The target was a bacterial HNH endonuclease, a member of a family of nucleic acid-cutting enzymes. Its site was a mostly helical surface, with small and branched hydrophobic side chains lying between an acidic patch and a basic one.

Target sequence: MVHFEKSQPAPECLDTEKAKANGDYKCGDVLERTKIDFKNKCYICGYKEPVTINVEHFRPHKSNKDLKFQWENLFWSCSHCNNTKLDNYDDIIDCTDINEDVENRLKITMKPFPKETVTIEPLDQNPSTLSTVELLKAVFNGTTKLKTIEASNLRNKILEDILDFQEYLNNYYKDGFDDDDKAIFLAHIKRHLKKSSNFTAFKRWIIRENEVLLADFEQYFD

Starting minibinder, 92 residues: GNALVDKKLRKYIAIYEKKGPTLENIKEFLAELIDVFKQFKKDNSGSPEAVKVADKNLGRLEGVAEAIEDLTPEDTVNVFRGIVKKYKKAMQ

A model of the two together, with the target as the first chain:
């Protein structure tokens, strides 16, 4: 999870549709603005441009019209993560609130062998941190036979993206490259570290876990 | 590798070395090179080896194009020179 800022003001159609008996919260520009605000990434797993992604409710509305039409409660989520979350995880970290400091509350790592494994560690004991850890474990490991297949596919995509990133990191520090070569490697390292990138949180934790990498690249965390 | 691709690469390298390494010129250069490899991939879609070569070059070029606006002017010039050097070496 990384921080995303929701654009303001809220789409006016949400108030209009809330007043209707059968209003539609996917009104006006709600979908397009939510897509842009979340950089077309699932807010839970960080997967960029998945096949199935949509506007979903952060807090389950349970027939509460205030929650159903609240702009701040509308997030961009893939089908896998939304189906894993449902009503089961009501108290998770709000990644749109900068004061929640999501990136420094969750340590997220990929162990590539013998079997690709995602590890999620709480960095504090707040209930929302602990609930978010359990949600992320369910997303990356699966809770049913079908969700286990989806989680395995997701881990393989994360591993591919991390391997590409690590190749540029290794090349950046290799002897025999000149400044022109290093500029290309740096461009790709910066690309991978942007919040708009695929699986950004994993790659930022690779940087955070190494003092030399952190010193060289923390400035590129947007 | 491919004689037609190499001819197009030499053409665009010559054009943009003369125009100079402004951000706008480098963005145009990247777009032209990306189009070269997109067309090569389309024309050689029946060859798995050609498709792999095209995808490798497209991934590298498109990734740089995505990052280019976040670079300093000095890094932008160094990226341009690095791309030119890489393809000149590959065409030897």
């Amino acid at each position: 999870m990384v921080h995303f800022e929701k654009s303001q003001p809220a789409p006016e159609c949400l108030d209009t549709e809330k007043a209707k008996a059968n209003g539609d919260y996917k009104c006006g520009d709600v979908l397009e603005r939510t897509k842009i605000d979340f950089k077309n990434k699932c807010y839970i797993c960080g997967y960029k441009e998945p096949v199935t992604i949509n506007v979903e409710h952060f807090r389950p509305h349970k027939s509460n019209k205030d929650l159903k039409f609240q702009w701040e409660n509308l997030f961009w989520s893939c089908s896998h993560c939304n189906n894993t979350k449902l009503d089961n995880y009501d108290d998770i970290i709000d990644c749109t609130d900068i004061n929640e400091d999501v990136e420094n509350r969750l340590k997220i790592t990929m162990k590539p062998f013998p079997k690709e494994t995602v590890t999620i560690e709480p960095l504090d004991q707040n209930p929302s941190t602990l609930s978010t850890v359990e949600l992320l474990k369910a997303v990356f490991n699966g809770t049913t036979k079908l969700k286990t297949i989806e989680a395995s596919n997701l881990r393989n995509k994360i591993l591919e993206d991390i391997l590409d990133f690590q190749e540029y990191l290794n090349n950046y520090y290799k002897d025999g490259f000149d400044d022109d070569d290093k500029a290309i490697f740096l461009a790709h390292i910066k690309r991978h570290l942007k919040k708009s990138s695929n699986f950004t949180a994993f790659k930022r934790w690779i940087i955070r876990e190494n003092e030399v990498l952190l010193a060289d690249f923390e400035q590129y965390f947007d | 590798g491919n004689a037609l691709v190499d001819k197009k690469l030499r053409k665009y390298i010559a054009i943009y070395e003369k125009k100079g390494p402004t951000l706008e010129n480098i963005k145009e250069f990247l777009a032209e090179l990306i189009d070269v490899f997109k067309q090569f991939k389309k024309d050689n879609s029946g060859s798995p080896e050609a498709v792999k070569v095209a995808d490798k070059n497209l991934g590298r070029l498109e990734g740089v194009a995505e990052a280019i606006e976040d670079l300093t002017p000095e890094d932008t010039v160094n990226v341009f020179r690095g791309i030119v050097k890489k393809y000149k070496k590959a065409m030897q």

All structures and outcomes here were model predictions, so experiments might show different effects on binding. Each variant was made from, and compared with, the best design so far, called the parent sequence. The first parent, the starting minibinder, could not be placed reliably on the target.

## Variant 1: position 79

Changing valine 79 to alanine, in the binder's fourth helix, left the ranking about level. The alanine rested against the target's Ala183, but this contact brought no clear advantage, and the change was not kept.

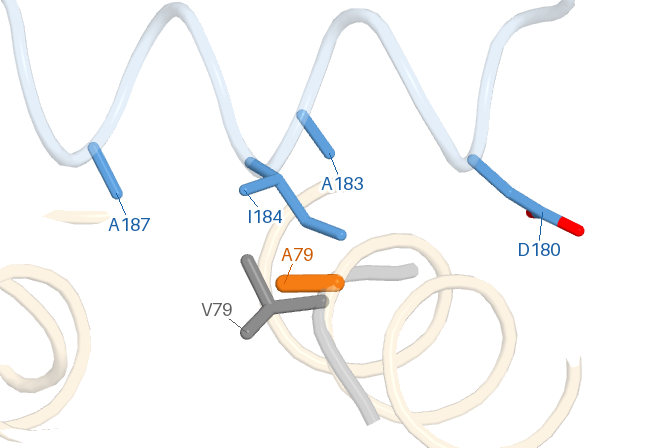
Valine 79 to alanine near target Ala183 and Ile184, with the old side chain in gray, the new one in orange and target residues in blue. Only one of the repeated predictions is pictured each time, with dashes for its possible hydrogen bonds; the description keeps to bonds found in a majority of the models.

## Variant 2: positions 80 and 85

Phenylalanine 80 to histidine, together with lysine 85 to arginine, ranked lower. Both sat in the fourth helix. The binder still had no dependable placement, so the loss could not be traced to a contact or to either change alone.

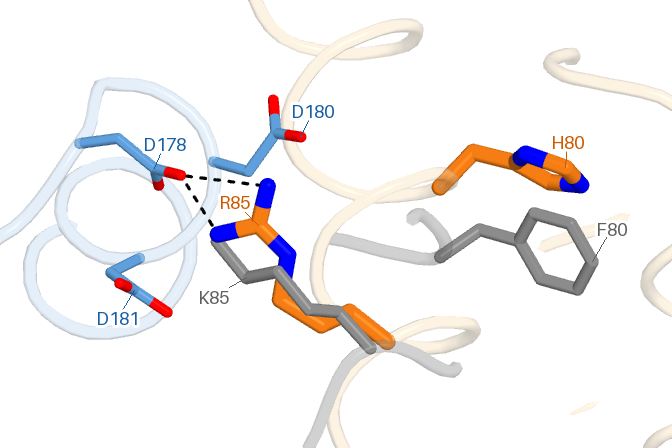
Phenylalanine 80 to histidine and lysine 85 to arginine, with target Asp178, Asp180 and Asp181.

## Variant 3: position 85

Lysine 85 to glutamine gave a predicted loss. Removing a positive charge may have reduced attraction to the target's acidic patch, although neither version was docked clearly enough to show this.

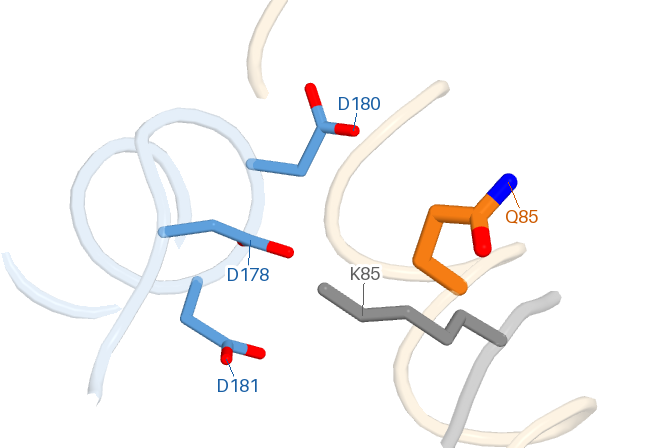
Lysine 85 to glutamine, with target Asp178, Asp180 and Asp181.

## Variant 4: position 70

With aspartate 70 changed to lysine, the design was predicted to bind worse. This reversed a charge on the third helix, but the binder's position remained uncertain and no contact explained the result.

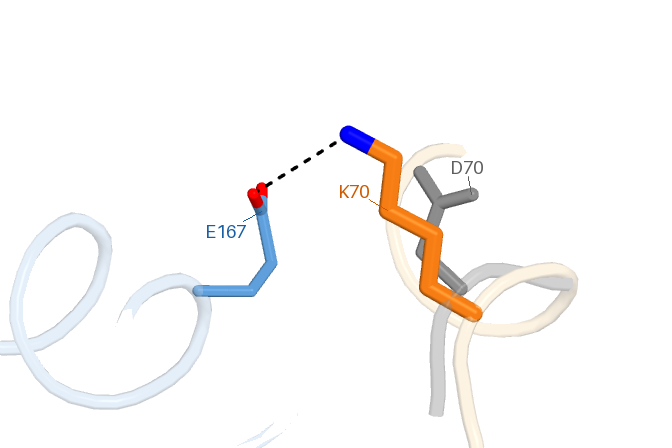
Aspartate 70 to lysine near target Glu167, with the parent overlaid on the variant's pose.

## Variant 5: position 81

Arginine 81 to isoleucine ranked lower. The fourth helix lost a positive charge that might have complemented the target's aspartates, though no reliable contacts were available to support that idea.

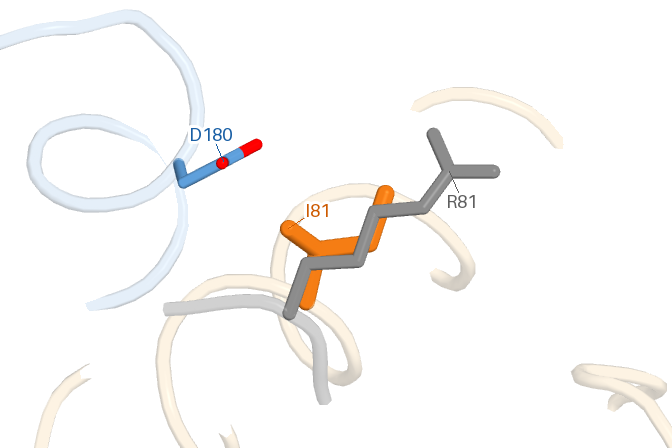
Arginine 81 to isoleucine, with target Asp180.

## Variant 6: position 63

Changing glycine 63 to tyrosine produced a predicted loss. An aromatic ring may have been hard to accommodate where the third helix had carried no side chain, but the docking stayed unresolved.

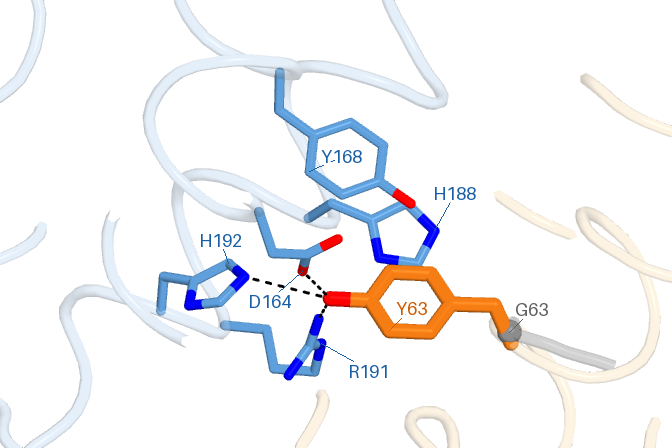
Glycine 63 to tyrosine near target Tyr168, His188 and Arg191, with the parent overlaid on the variant's pose.

## Variant 7: positions 63 and 70

Glycine 63 to tryptophan, paired with aspartate 70 to tryptophan, was predicted to bind worse. Two bulky rings on the third helix did not settle the binder onto the target, and their separate effects were unknown.

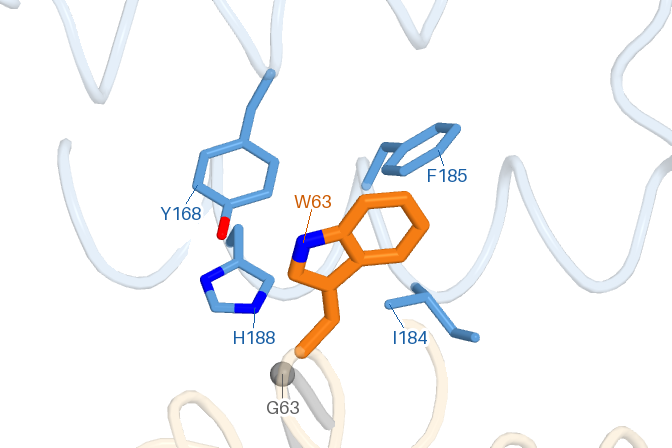
Glycine 63 to tryptophan near target Tyr168, Ile184, Phe185 and His188, with the parent overlaid on the variant's pose.

## Variant 8: position 83

When isoleucine 83 was changed to leucine, the modelled interface improved. The binder now took a defined position, with Leu83 in its fourth helix against the target's Ile184. Leucine is the same size as isoleucine but branches farther from the backbone, which may have eased packing in this particular sequence. This variant became the parent sequence.

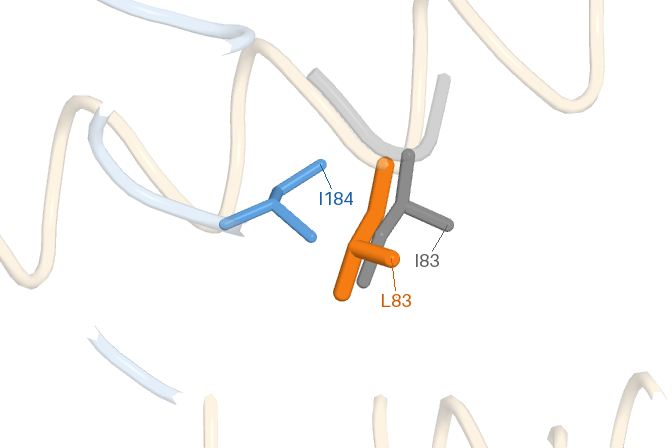
Isoleucine 83 to leucine, with target Ile184.

## Variant 9: position 79

Valine 79 to alanine, made this time alongside Leu83, caused a large predicted loss. Valine had touched the target's Ala183, and with alanine the defined placement disappeared. The same change had been neutral earlier, perhaps because there had been no settled interface to disrupt.

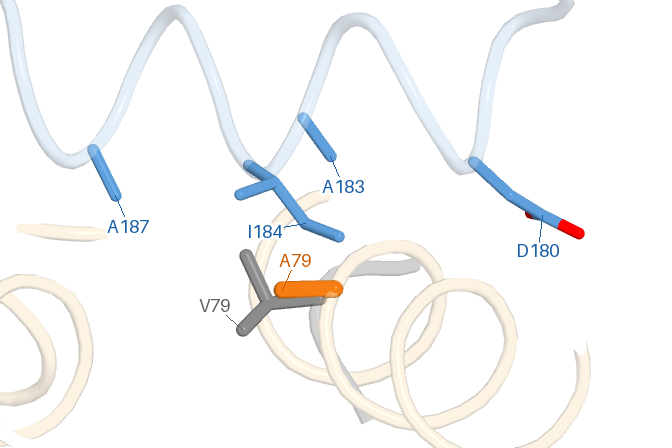
Valine 79 to alanine, with target Asp180, Ala183, Ile184 and Ala187.

## Variant 10: position 66

Glutamate 66 to histidine ranked far lower. The glutamate, on the third helix, had lain against the target's Arg191, whereas the histidine variant could not be positioned reliably. A flexible, negative side chain plausibly suited this basic region better than a mostly neutral ring.

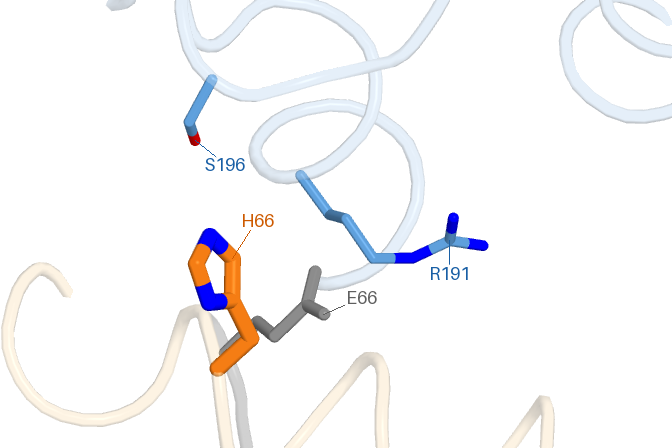
Glutamate 66 to histidine near target Arg191 and Ser196, with the variant overlaid on the parent's pose.

## Variant 11: positions 60 and 75

Combining arginine 60 to threonine with aspartate 75 to phenylalanine brought a predicted loss. Arg60, in the third helix, had formed a backbone hydrogen bond with target His188, while Asp75, in the fourth, had grazed target Ala183 and Leu186. The docking became uncertain, and neither change could be blamed alone.

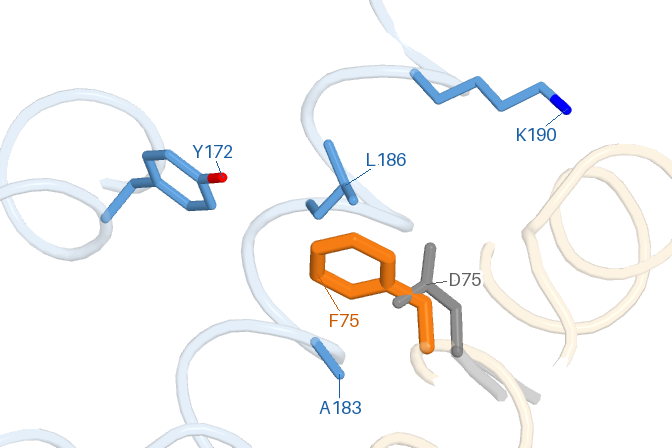
Aspartate 75 to phenylalanine, with target Tyr172, Ala183, Leu186 and Lys190.

## Variant 12: position 71

After leucine 71 was changed to lysine, the modelled interface deteriorated sharply. From the loop between the third and fourth helices, leucine had nestled against target Ala187 and Lys190. The variant had no clear placement, possibly because it put a positive charge on a hydrophobic spot beside another lysine.

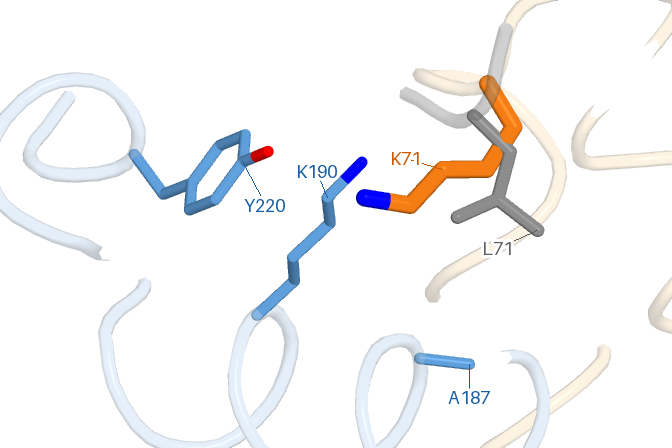
Leucine 71 to lysine near target Ala187 and Lys190, with the variant overlaid on the parent's pose.

## Variant 13: positions 60 and 83

Arginine 60 to tyrosine, with leucine 83 to isoleucine, gave a large predicted gain. Tyr60 kept the backbone hydrogen bond to target His188 and added packing against target Ile184. The binder's Ile83 touched Ile184 as leucine had, and its Val79 now reached that residue too.

Since position 83 had reverted, Tyr60 was the only difference from the start and accounted for the advance over it. An uncharged, largely hydrophobic side chain probably suited this patch better than arginine. This became the parent sequence.

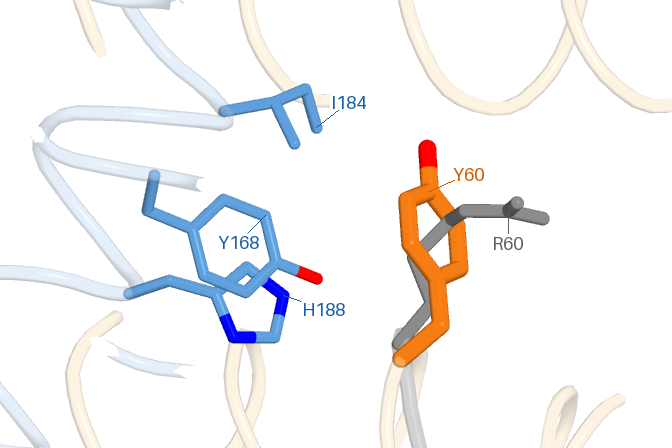
Arginine 60 to tyrosine, with target Tyr168, Ile184 and His188.

## Variant 14: position 79

Valine 79 to methionine was predicted to bind much worse. The binder shifted, moving this residue from target Ala183 and Ile184 to Ala187, His188 and Arg191. Binder Tyr60 lost its packing and hydrogen bond, while binder Glu66 lost a backbone hydrogen bond to target Lys194 and approached the like-charged target Glu49. A new salt bridge from binder Asp75 to target Lys190 did not compensate. Methionine seemed too long for valine's place.

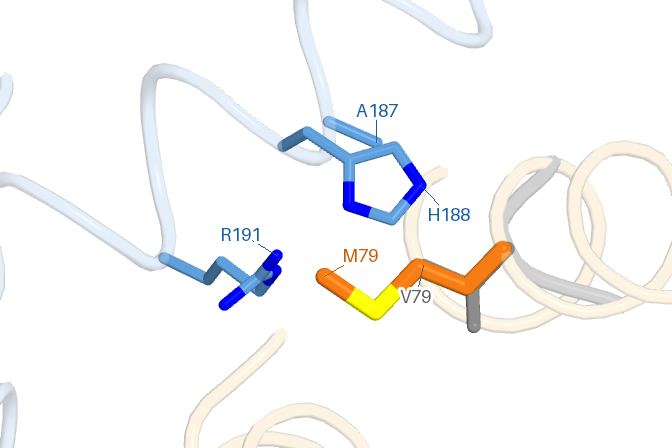
Valine 79 to methionine near target Ala187, His188 and Arg191, with the parent overlaid on the variant's pose.

## Variant 15: position 66

Changing glutamate 66 to tyrosine led to a large predicted loss. Glutamate had contacted target Arg191 and made a backbone hydrogen bond with Lys194, but tyrosine left the docking unresolved. As with histidine, lost charge or added bulk could have been responsible.

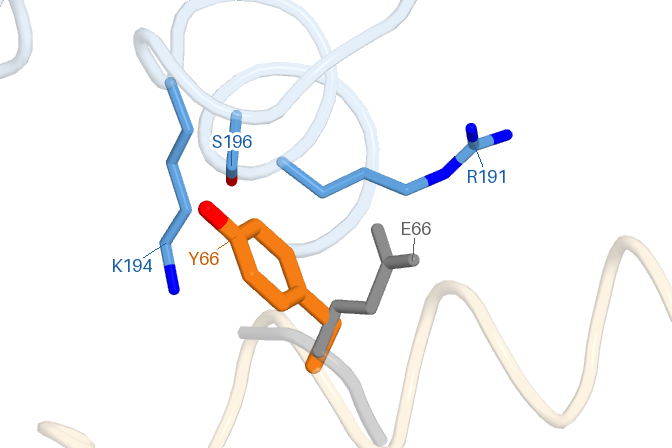
Glutamate 66 to tyrosine near target Arg191 and Lys194, with the variant overlaid on the parent's pose.

## Variant 16: positions 75 and 79

Aspartate 75 to serine, plus valine 79 to threonine, ranked far lower. Position 75 remained marginal to the interface, but Thr79 only brushed target Ala183 and Ile184, where valine had packed. Binder Asp70 also lost its backbone hydrogen bond to target Lys190, and binder Leu71 its contact with target Ala187. Threonine's polar hydroxyl on a hydrophobic patch was a plausible cause, though the changes were not tested separately.

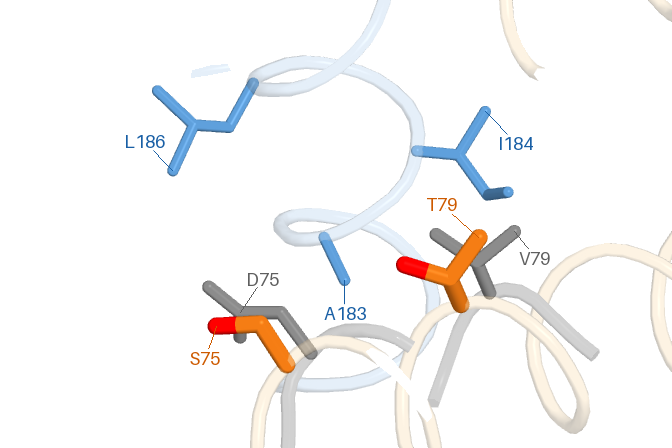
Aspartate 75 to serine and valine 79 to threonine, with target Ala183, Ile184 and Leu186.

## Variant 17: position 76

Threonine 76 to glutamine ranked higher and was carried forward in the parent sequence. Neither residue made lasting contact with the target, so the interface offered no explanation. Glutamine generally favors helices more than threonine does and may have steadied the fourth helix.

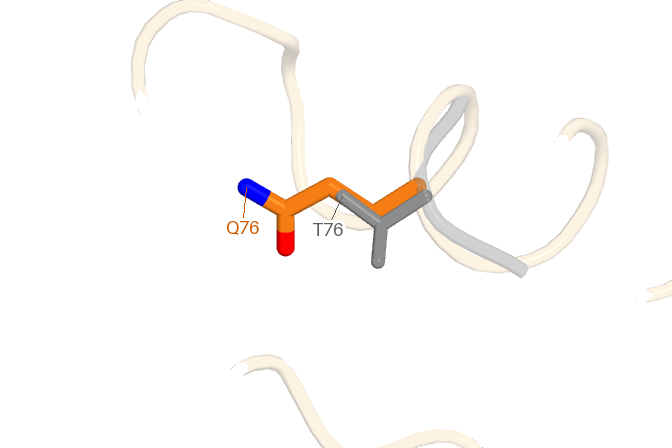
Threonine 76 to glutamine, with no target residue near enough to be drawn.

## Variant 18: position 60

Tyrosine 60 to leucine was predicted to bind about equally well, and the parent sequence kept tyrosine. Leucine retained the backbone hydrogen bond to target His188 but lost the packing against Ile184. Meanwhile, binder Glu66 gained contact with target Arg191, and binder Asn78 with target Asp180. The aromatic ring therefore appeared dispensable, perhaps because these contacts made up for it.

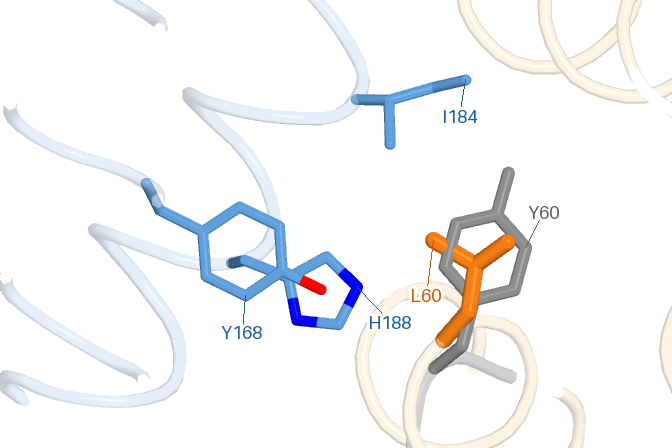
Tyrosine 60 to leucine, with target Tyr168, Ile184 and His188.

## What the predictions favored

The best design was variant 17, which ranked far higher than the start. It carried two changes, arginine 60 to tyrosine and threonine 76 to glutamine, and its interface was modelled with confidence.

Final sequence: GNALVDKKLRKYIAIYEKKGPTLENIKEFLAELIDVFKQFKKDNSGSPEAVKVADKNLGYLEGVAEAIEDLTPEDQVNVFRGIVKKYKKAMQ

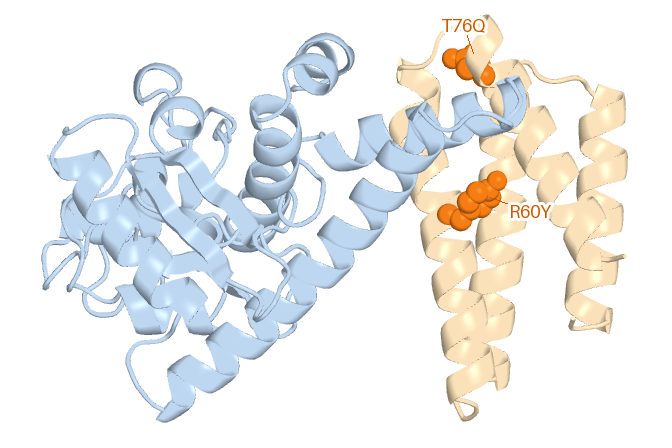
The whole final complex, with the target in pale blue, the binder in pale orange and side chains that differ from the start as orange spheres.

The predictions favored a hydrophobic center, with binder Tyr60 and Val79 covering the target's Ala183 and Ile184 patch. Farther along, binder Val64 met target His188, and binder Ala67 and Leu71 met target Ala187. Position 60 did best with tyrosine or leucine, and position 79 with compact, nonpolar valine. Away from the contacts, glutamine was preferred to threonine at 76.

At the edges, the favored design matched the target's charges. Binder Lys85 formed salt bridges with target Asp178 and Asp181, and binder Asp70 with target Lys194, while binder Glu66 lay by the same basic patch. The predictions argued against removing or reversing those charges, placing aromatic rings at 63 or 66, putting lysine at 71, or shrinking or lengthening Val79 once the interface had formed.